User: The target is a protein kinase domain from a flowering plant: MHYMAPEARMAAHKLSPKCDVYSFGIVLLEMLTGRTPDNGGINSDGKGLESFVRKAFRQRRPLTEIIDPMLLQEVHAKKQVVRAFHIALNCTELDPEVRPKMRLVSDSLDRI
The starting binder is a nanobody, numbered sequentially: EVQLVESGGGLVQAGGSLRLSCVASGIDIDGLWMAWYRQPPGNERDWVATIEGDDTYYADSVKGRFTVSRDNAKNTLYLQMNSLEPEDTATYYCWDFGDRIWGQGTLVTVSS

This is the structural model for those sequences.
């Protein structure tokens, strides 16, 4: 449910490879933040983790409040975390046509 | 309503310089995580640069040649592009992490 792309939740016949890209983006956000997609009671509208992360950026919250502390242990990790957030947020775009193809997602991850 | 409007693109010879602007309205860009992307003809959008506070991050292909900055008083994000190469030919977009808003883009063409 919480990993499912919004268009798939509204109509099952709108399933496409871009739905898988969205689900992958949510998994990546979970890995980056250490939070489940349900995110503790603010998910009644089905937007959960993705909406939480975007709101945190809109509120200018420091990265240390958003990411899993285990990811900050390496001196070079900040650029990698920033790049991974780029990928995750592009994957979780509401419009499936704006989301990258999975091949580009994979290539982008290899270049982190 | 949040809007991002890119400008400053054009035709330039290899080795030349351009400065792109992204004027934001409906949102104050001070402290926001913002980025530049580019879409070469026939390709997907690819990341160029990110600014967060005073920190900047660049794709390897543009590091040392491009500089991202902002002017909070004008609510404008900039991309200074120096030593332009034909491979920099693309439509350039600005983007913010918190909103699902892409601008219309500005075309940069670098001739050999």
């Amino acid at each position: 449910m919480h990993y499912m792309a919004p268009e798939a939740r509204m109509a099952a016949h709108k399933l496409s490879p871009k739905c898988d890209v969205y689900s992958f983006g949510i998994v990546l956000l979970e890995m980056l933040t250490g939070r489940t997609p349900d995110n503790g009671g603010i998910n009644s509208d089905g937007k959960g983790l993705e909406s939480f992360v975007r709101k945190a950026f809109r509120q200018r919250r420091p990265l240390t409040e958003i990411i899993d502390p285990m990811l900050l242990q390496e001196v070079h990790a900040k650029k990698q975390v920033v790049r991974a957030f780029h990928i995750a947020l592009n994957c979780t775009e509401l419009d499936p046509e704006v989301r990258p193809k999975m091949r580009l997602v994979s290539d982008s991850l290899d270049r982190i | 309503e949040v809007q991002l409007v890119e400008s400053g693109g054009g035709l330039v010879q290899a080795g030349g310089s351009l400065r792109l602007s992204c004027v934001a309205s409906g949102i104050d860009i001070d402290g926001l995580w913002m980025a530049w992307y580019r879409q070469p003809p026939g390709n997907e959008r690819d990341w160029v640069a990110t600014i967060e506070g005073d920190d900047t991050y660049y794709a390897d292909s543009v590091k040392g040649r491009f500089t991202v900055s902002r002017d909070n008083a004008k609510n404008t994000l900039y991309l200074q592009m120096n030593s332009l190469e034909p491979e920099d030919t693309a439509t350039y977009y600005c983007w913010d992490f918190g909103d699902r808003i892409w601008g219309q883009g500005t075309l940069v063409t670098v001739s050999s």
Where does it sit?

Expert: On a mostly helical surface, where the target's hydrophobic F57, V82, F85 and L89 lie beside H86, among basic residues including R54, R58, R60, K78 and K79. All structures and binding effects here are computed, not measured, and may be mistaken. Each step mutates the binder and is compared with the reference, the best design so far.

User: Step 1 makes G98W and R100F in CDR3. G98's backbone hydrogen-bonds to target R58, while R100 forms a salt bridge with target E50 and lies against R54 and L94. What happens?

Expert: The variant is a much poorer predicted binder. No reliable pose emerges. Two new rings may crowd the loop, but their effects cannot be separated.

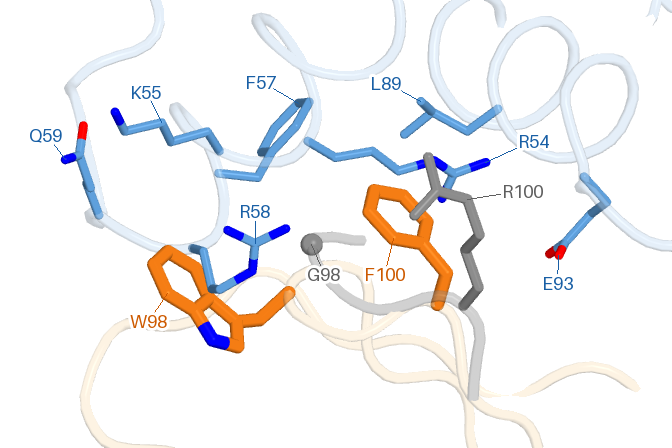
G98W and R100F, overlaid on the earlier pose near target R54 and R58, with old side chains gray, new ones orange and target residues blue. The close-ups each come from a single predicted structure, whose polar contacts are dashed; the text goes by what most predictions agree on, which may be fewer bonds.

User: What about F97R? This CDR3 phenylalanine rests against target F57, H86 and L89.

Expert: It is expected to reduce affinity sharply, and the model cannot place the binder confidently. A charge probably suits this hydrophobic patch badly.

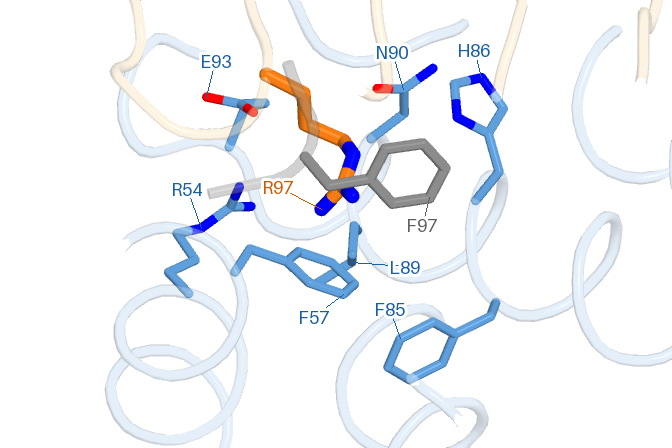
F97R beside target F57, H86 and L89.

User: Step 3 changes that same ring and the salt-bridging arginine, with F97N and R100D.

Expert: Predicted binding is far poorer, with no dependable pose. Asparagine offers little hydrophobic surface, and aspartate might repel target E50; either could matter.

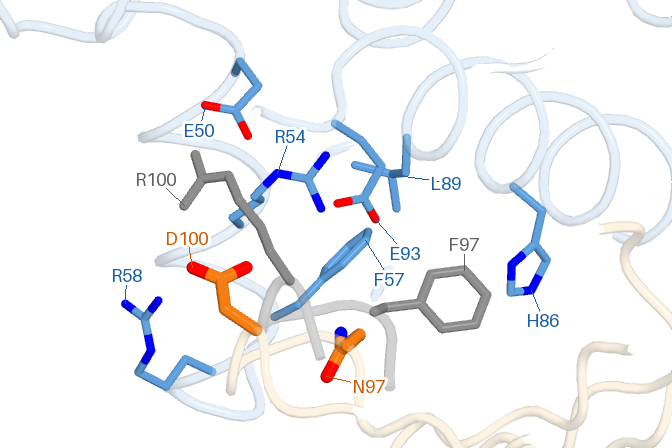
F97N and R100D near target E50, R54, F57 and L89.

User: Step 4 combines L32Y, Y57V and G98V. L32 in CDR1 touches target R58 and R60, Y57 in CDR2 touches K79 and V82, and G98 bonds to R58.

Expert: Together they are expected to reduce affinity greatly. With three mutations and an uncertain pose, the cause stays open.

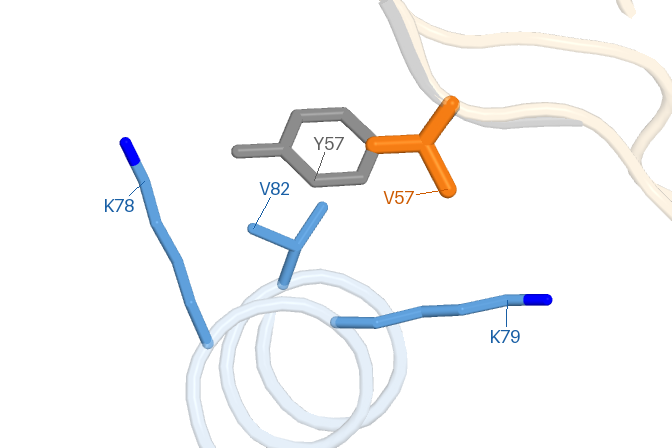
Y57V, overlaid on the earlier pose beside target K78, K79 and V82.

User: And F97E, at the ring facing target F57, H86 and L89?

Expert: This is a far poorer predicted binder, again without a trustworthy pose. Both charges fare badly here, suggesting the patch needs a nonpolar partner.

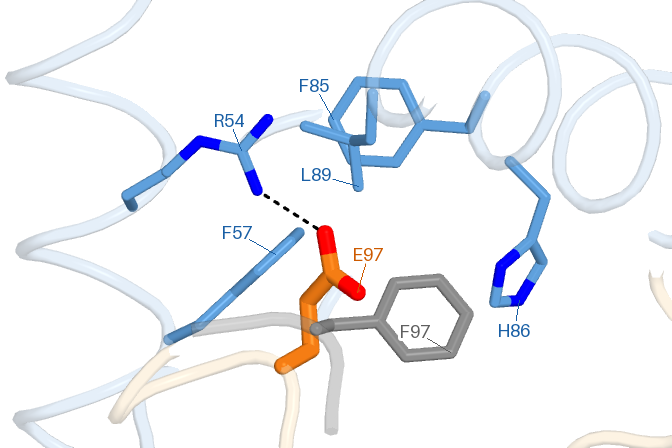
F97E among target F57, F85, H86 and L89.

User: Step 6 makes G31N, W33F and R100G. In CDR1, G31 grazes target R60 and W33 covers F57, L63 and V82; R100 pairs with target E50.

Expert: Predicted affinity is about unchanged, so the reference stays. N31 settles against target R60 and D99 against R58, while F33 loses V82 and G100 gives up the salt bridge. Gains and losses may cancel.

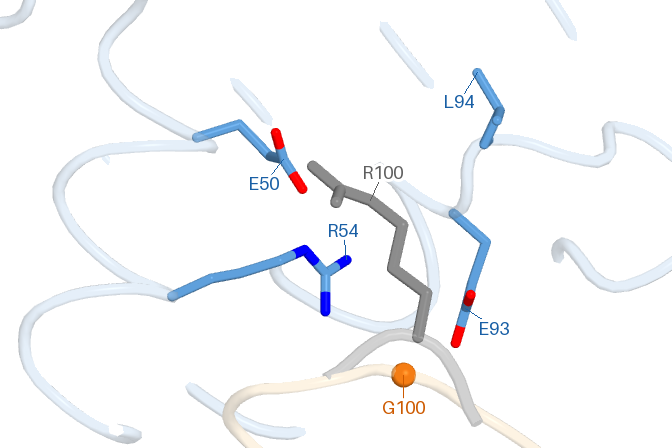
R100G near target E50, R54, E93 and L94.

User: Next come L32I and G98A, where the leucine touches target R58 and R60 and the glycine bonds to R58.

Expert: The pair is expected to reduce affinity substantially. A98 keeps the bond and adds contact with target F57, but I32 loses R58, and framework W102 loses target E93 and V98. Small changes may shift the binder's seating.

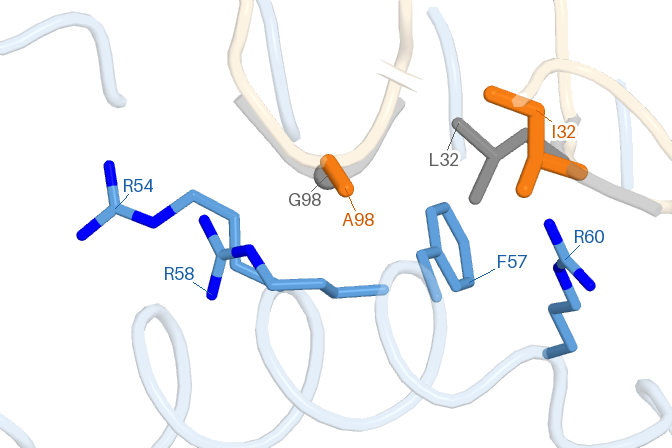
L32I and G98A near target F57, R58 and R60.

User: Step 8 makes L32F, A35Y and Y58F. L32 lies against target R58 and R60; A35 only brushes H86, and Y58 brushes K79.

Expert: The result is a much poorer predicted binder with no convincing pose. Added bulk at 32 or 35 might obstruct the fit.

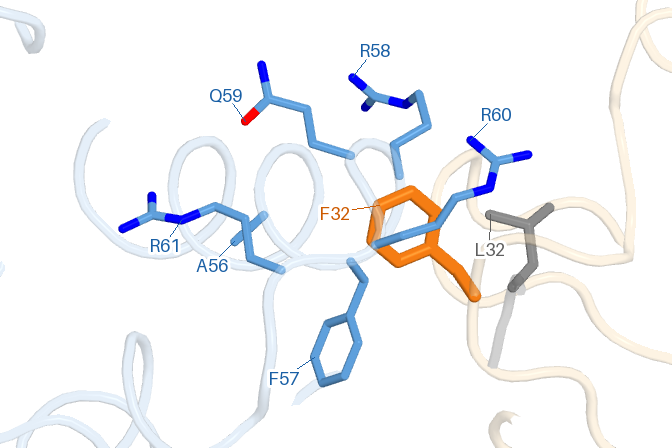
L32F, overlaid on the earlier pose near target R58 and R60.

User: What does Y57L do? The tyrosine rests on target K79 and V82.

Expert: It is expected to enhance affinity, and becomes the reference. Leucine keeps both contacts; binder W33 now reaches target K78, although E52 loses its salt bridge there. A fully nonpolar side chain may better suit the valine and the lysine's hydrocarbon stem.

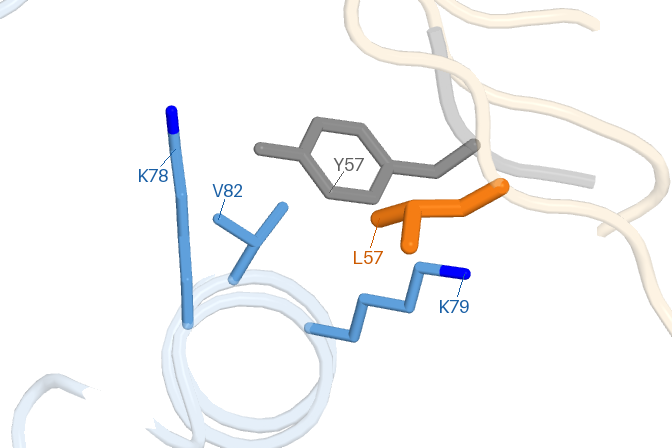
Y57L beside target K78, K79 and V82.

User: Step 10 makes F97M and D99N. In this reference, F97 touches target F57, V82, F85, H86 and L89, while D99 has a salt bridge to R58 and a backbone bond to R54.

Expert: This is a poorer predicted binder. M97 gains a backbone bond to target R54 but loses V82 and F85, and N99 touches R58 without a salt bridge. Framework Y37 and W47 also lose packing against target H86. Looser packing may contribute.

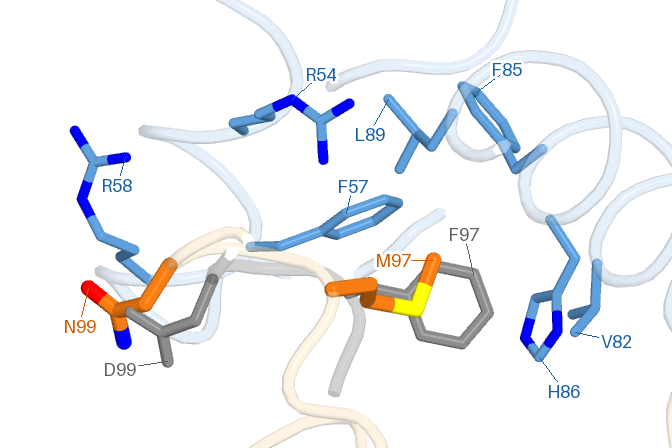
F97M and D99N near target R54, F57, R58 and H86.

User: And W33Y alone? The tryptophan spans target F57, L63, K78 and V82.

Expert: A large reduction in affinity is expected. Tyrosine misses target K78, and binder F97 loses F85. The smaller ring may cover too little in this setting.

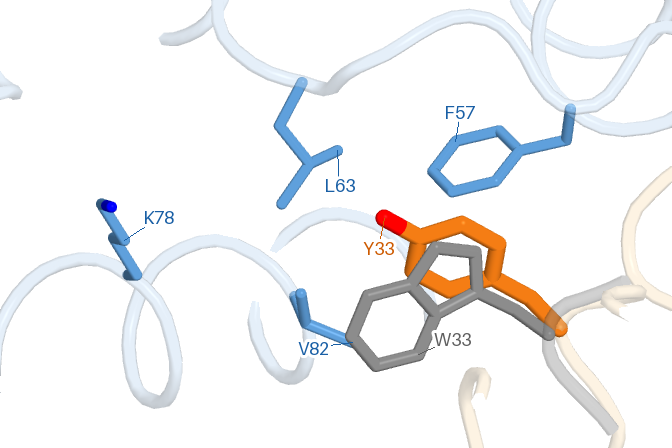
W33Y among target F57, L63, K78 and V82.

User: Step 12 pairs G31S with R100L. G31 skims target R60; R100 contacts E50, R54, L94 and the backbone of T92.

Expert: The variant is a far poorer predicted binder. S31 adds little, and L100 retains only target R54. Leucine may keep bulk without useful polar contacts, though it is not tested alone.

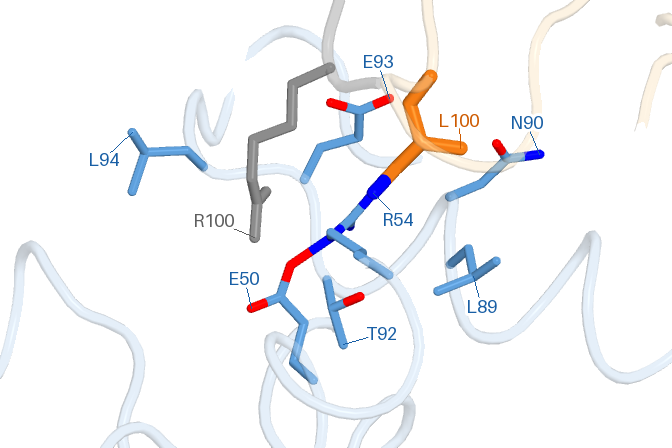
R100L near target E50, R54, T92 and L94.

User: Step 13 makes A35R, F97W and G98A. A35 is just within reach of target H86, F97 fills the hydrophobic patch, and G98 lightly touches target R54, F57 and R58.

Expert: These are expected to reduce affinity severely, and no reliable pose results. All three enlarge side chains, so crowding is plausible.

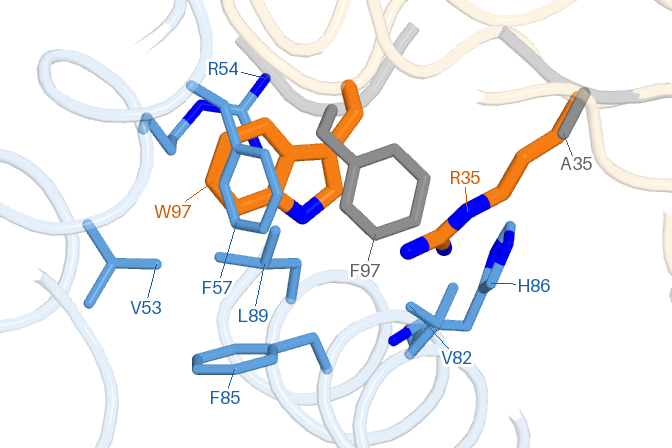
A35R and F97W, overlaid on the earlier pose near target F57, H86 and L89.

User: Step 14 combines F97M, D99N and R100G, replacing the ring on the patch and the salt bridges to target R58 and E50.

Expert: This is a better predicted binder and the new reference. M97 contacts target F57, F85, H86 and L89 and bonds to R54 through the backbone; N99 rests on R58, and G100 makes little contact. Only R100G separates this from step 10, so glycine helps alongside these two mutations. It may free the loop or relieve repulsion from target R54.

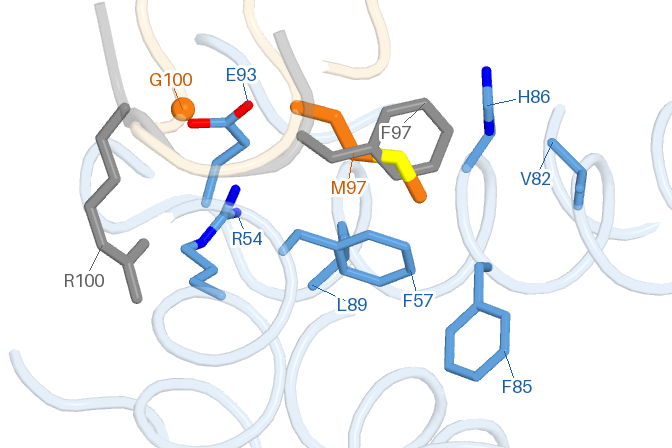
F97M and R100G near target R54, F57, F85 and L89.

User: What about D28N in CDR1, whose backbone hydrogen-bonds to target R60?

Expert: Expected affinity hardly changes, and the reference stands. The bond persists, probably because it does not need the side chain's charge.

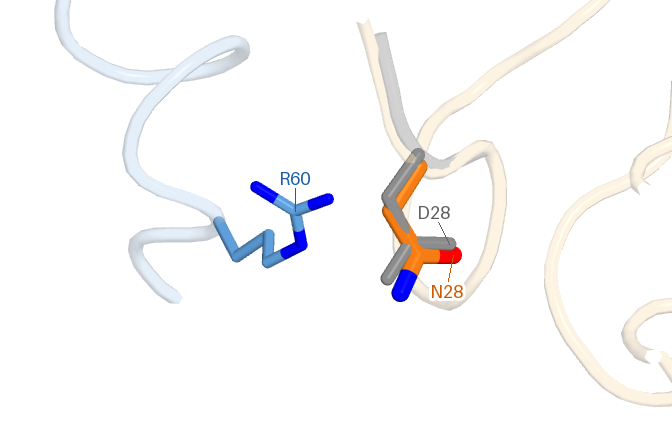
D28N beside target R60.

User: Step 16 makes D28E, W33E and G98I. D28 and G98 make backbone bonds to target R60 and R58, and W33 touches F57, K78 and V82.

Expert: Predicted binding is much poorer, with no credible pose. Charge in place of the ring, or bulk at 98, could be responsible.

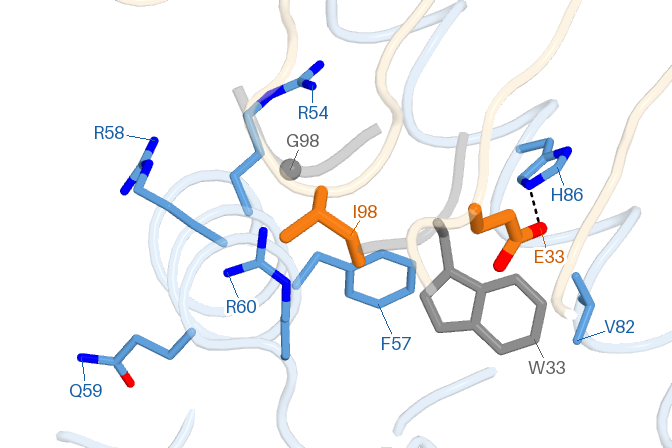
W33E and G98I near target F57, R58 and V82.

User: Step 17 pairs W33Y with L57F. W33 contacts target F57, K78 and V82, and L57 contacts K79 and V82.

Expert: The pair is expected to enhance affinity and becomes the reference. Y33 keeps all three contacts, and the binder's new F57 adds target K78. Binder E52 regains its salt bridge to K78, D55 packs against that lysine, and W47 reaches target K79. The larger ring at 57 may complement the smaller one at 33, but CDR3 has also changed since step 11, so credit is uncertain.

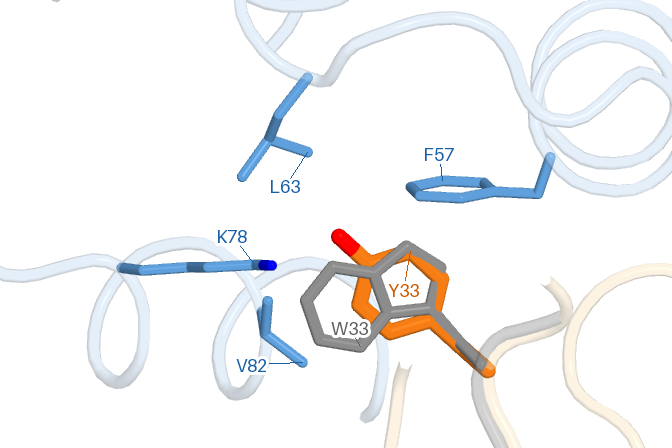
W33Y near target F57, L63, K78 and V82.

User: And M97W? The methionine lies against target F57, F85, H86 and L89, with a backbone bond to R54.

Expert: It makes a far poorer predicted binder. W97 keeps those contacts and adds target V82, but binder Y33 loses K78 and V82, and W47 loses K79. Despite new hydrogen bonds elsewhere, the large ring probably displaces useful packing.

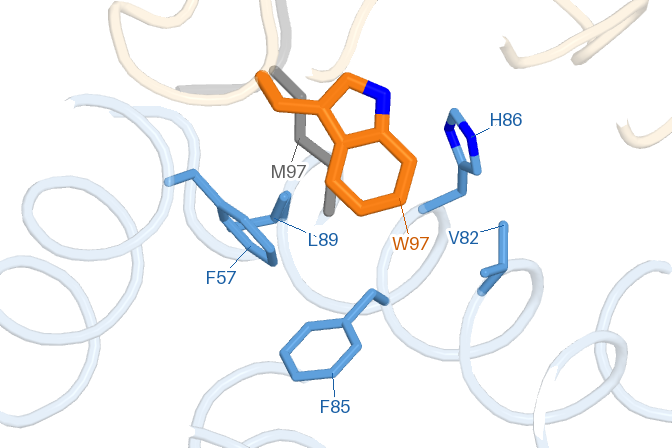
M97W among target F57, V82, F85, H86 and L89.

User: Which design is best overall?

Expert: The one from step 17, carrying W33Y, Y57F, F97M, D99N and R100G. It is a far better predicted binder than the start, with a confidently modelled interface: EVQLVESGGGLVQAGGSLRLSCVASGIDIDGLYMAWYRQPPGNERDWVATIEGDDTFYADSVKGRFTVSRDNAKNTLYLQMNSLEPEDTATYYCWDMGNGIWGQGTLVTVSS

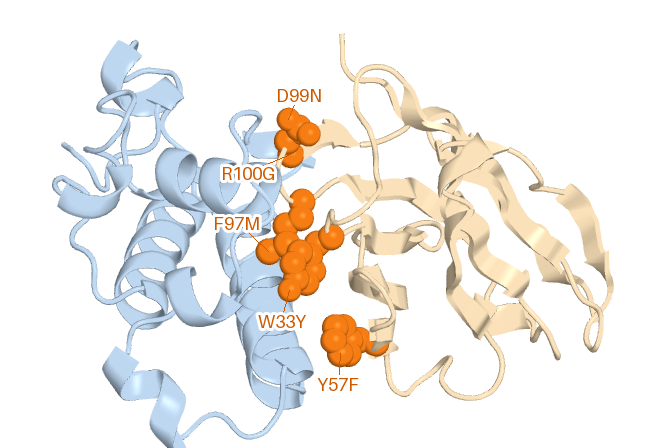
The final complex, with the target pale blue, the binder pale orange and side chains that differ from the start as orange spheres.

User: What does this target want from a binder?

Expert: The predictions favor methionine or phenylalanine at binder position 97, covering target F57, F85, H86 and L89 with help from W95. They favor an aromatic at 33 and a nonpolar residue at 57 around target K78, K79 and V82, best as tyrosine with phenylalanine. Glycine at 100 suits the loop carrying M97 and N99.

The best model also keeps binder E52 and D55 paired with target K78, backbone bonds to R54, R58 and R60, and framework contacts from Y37, E44, D46, W47 and W102.

The predictions disfavor charge or tryptophan at 97. Keeping L32, A35 and G98 looks prudent, although their replacements appear only in combinations.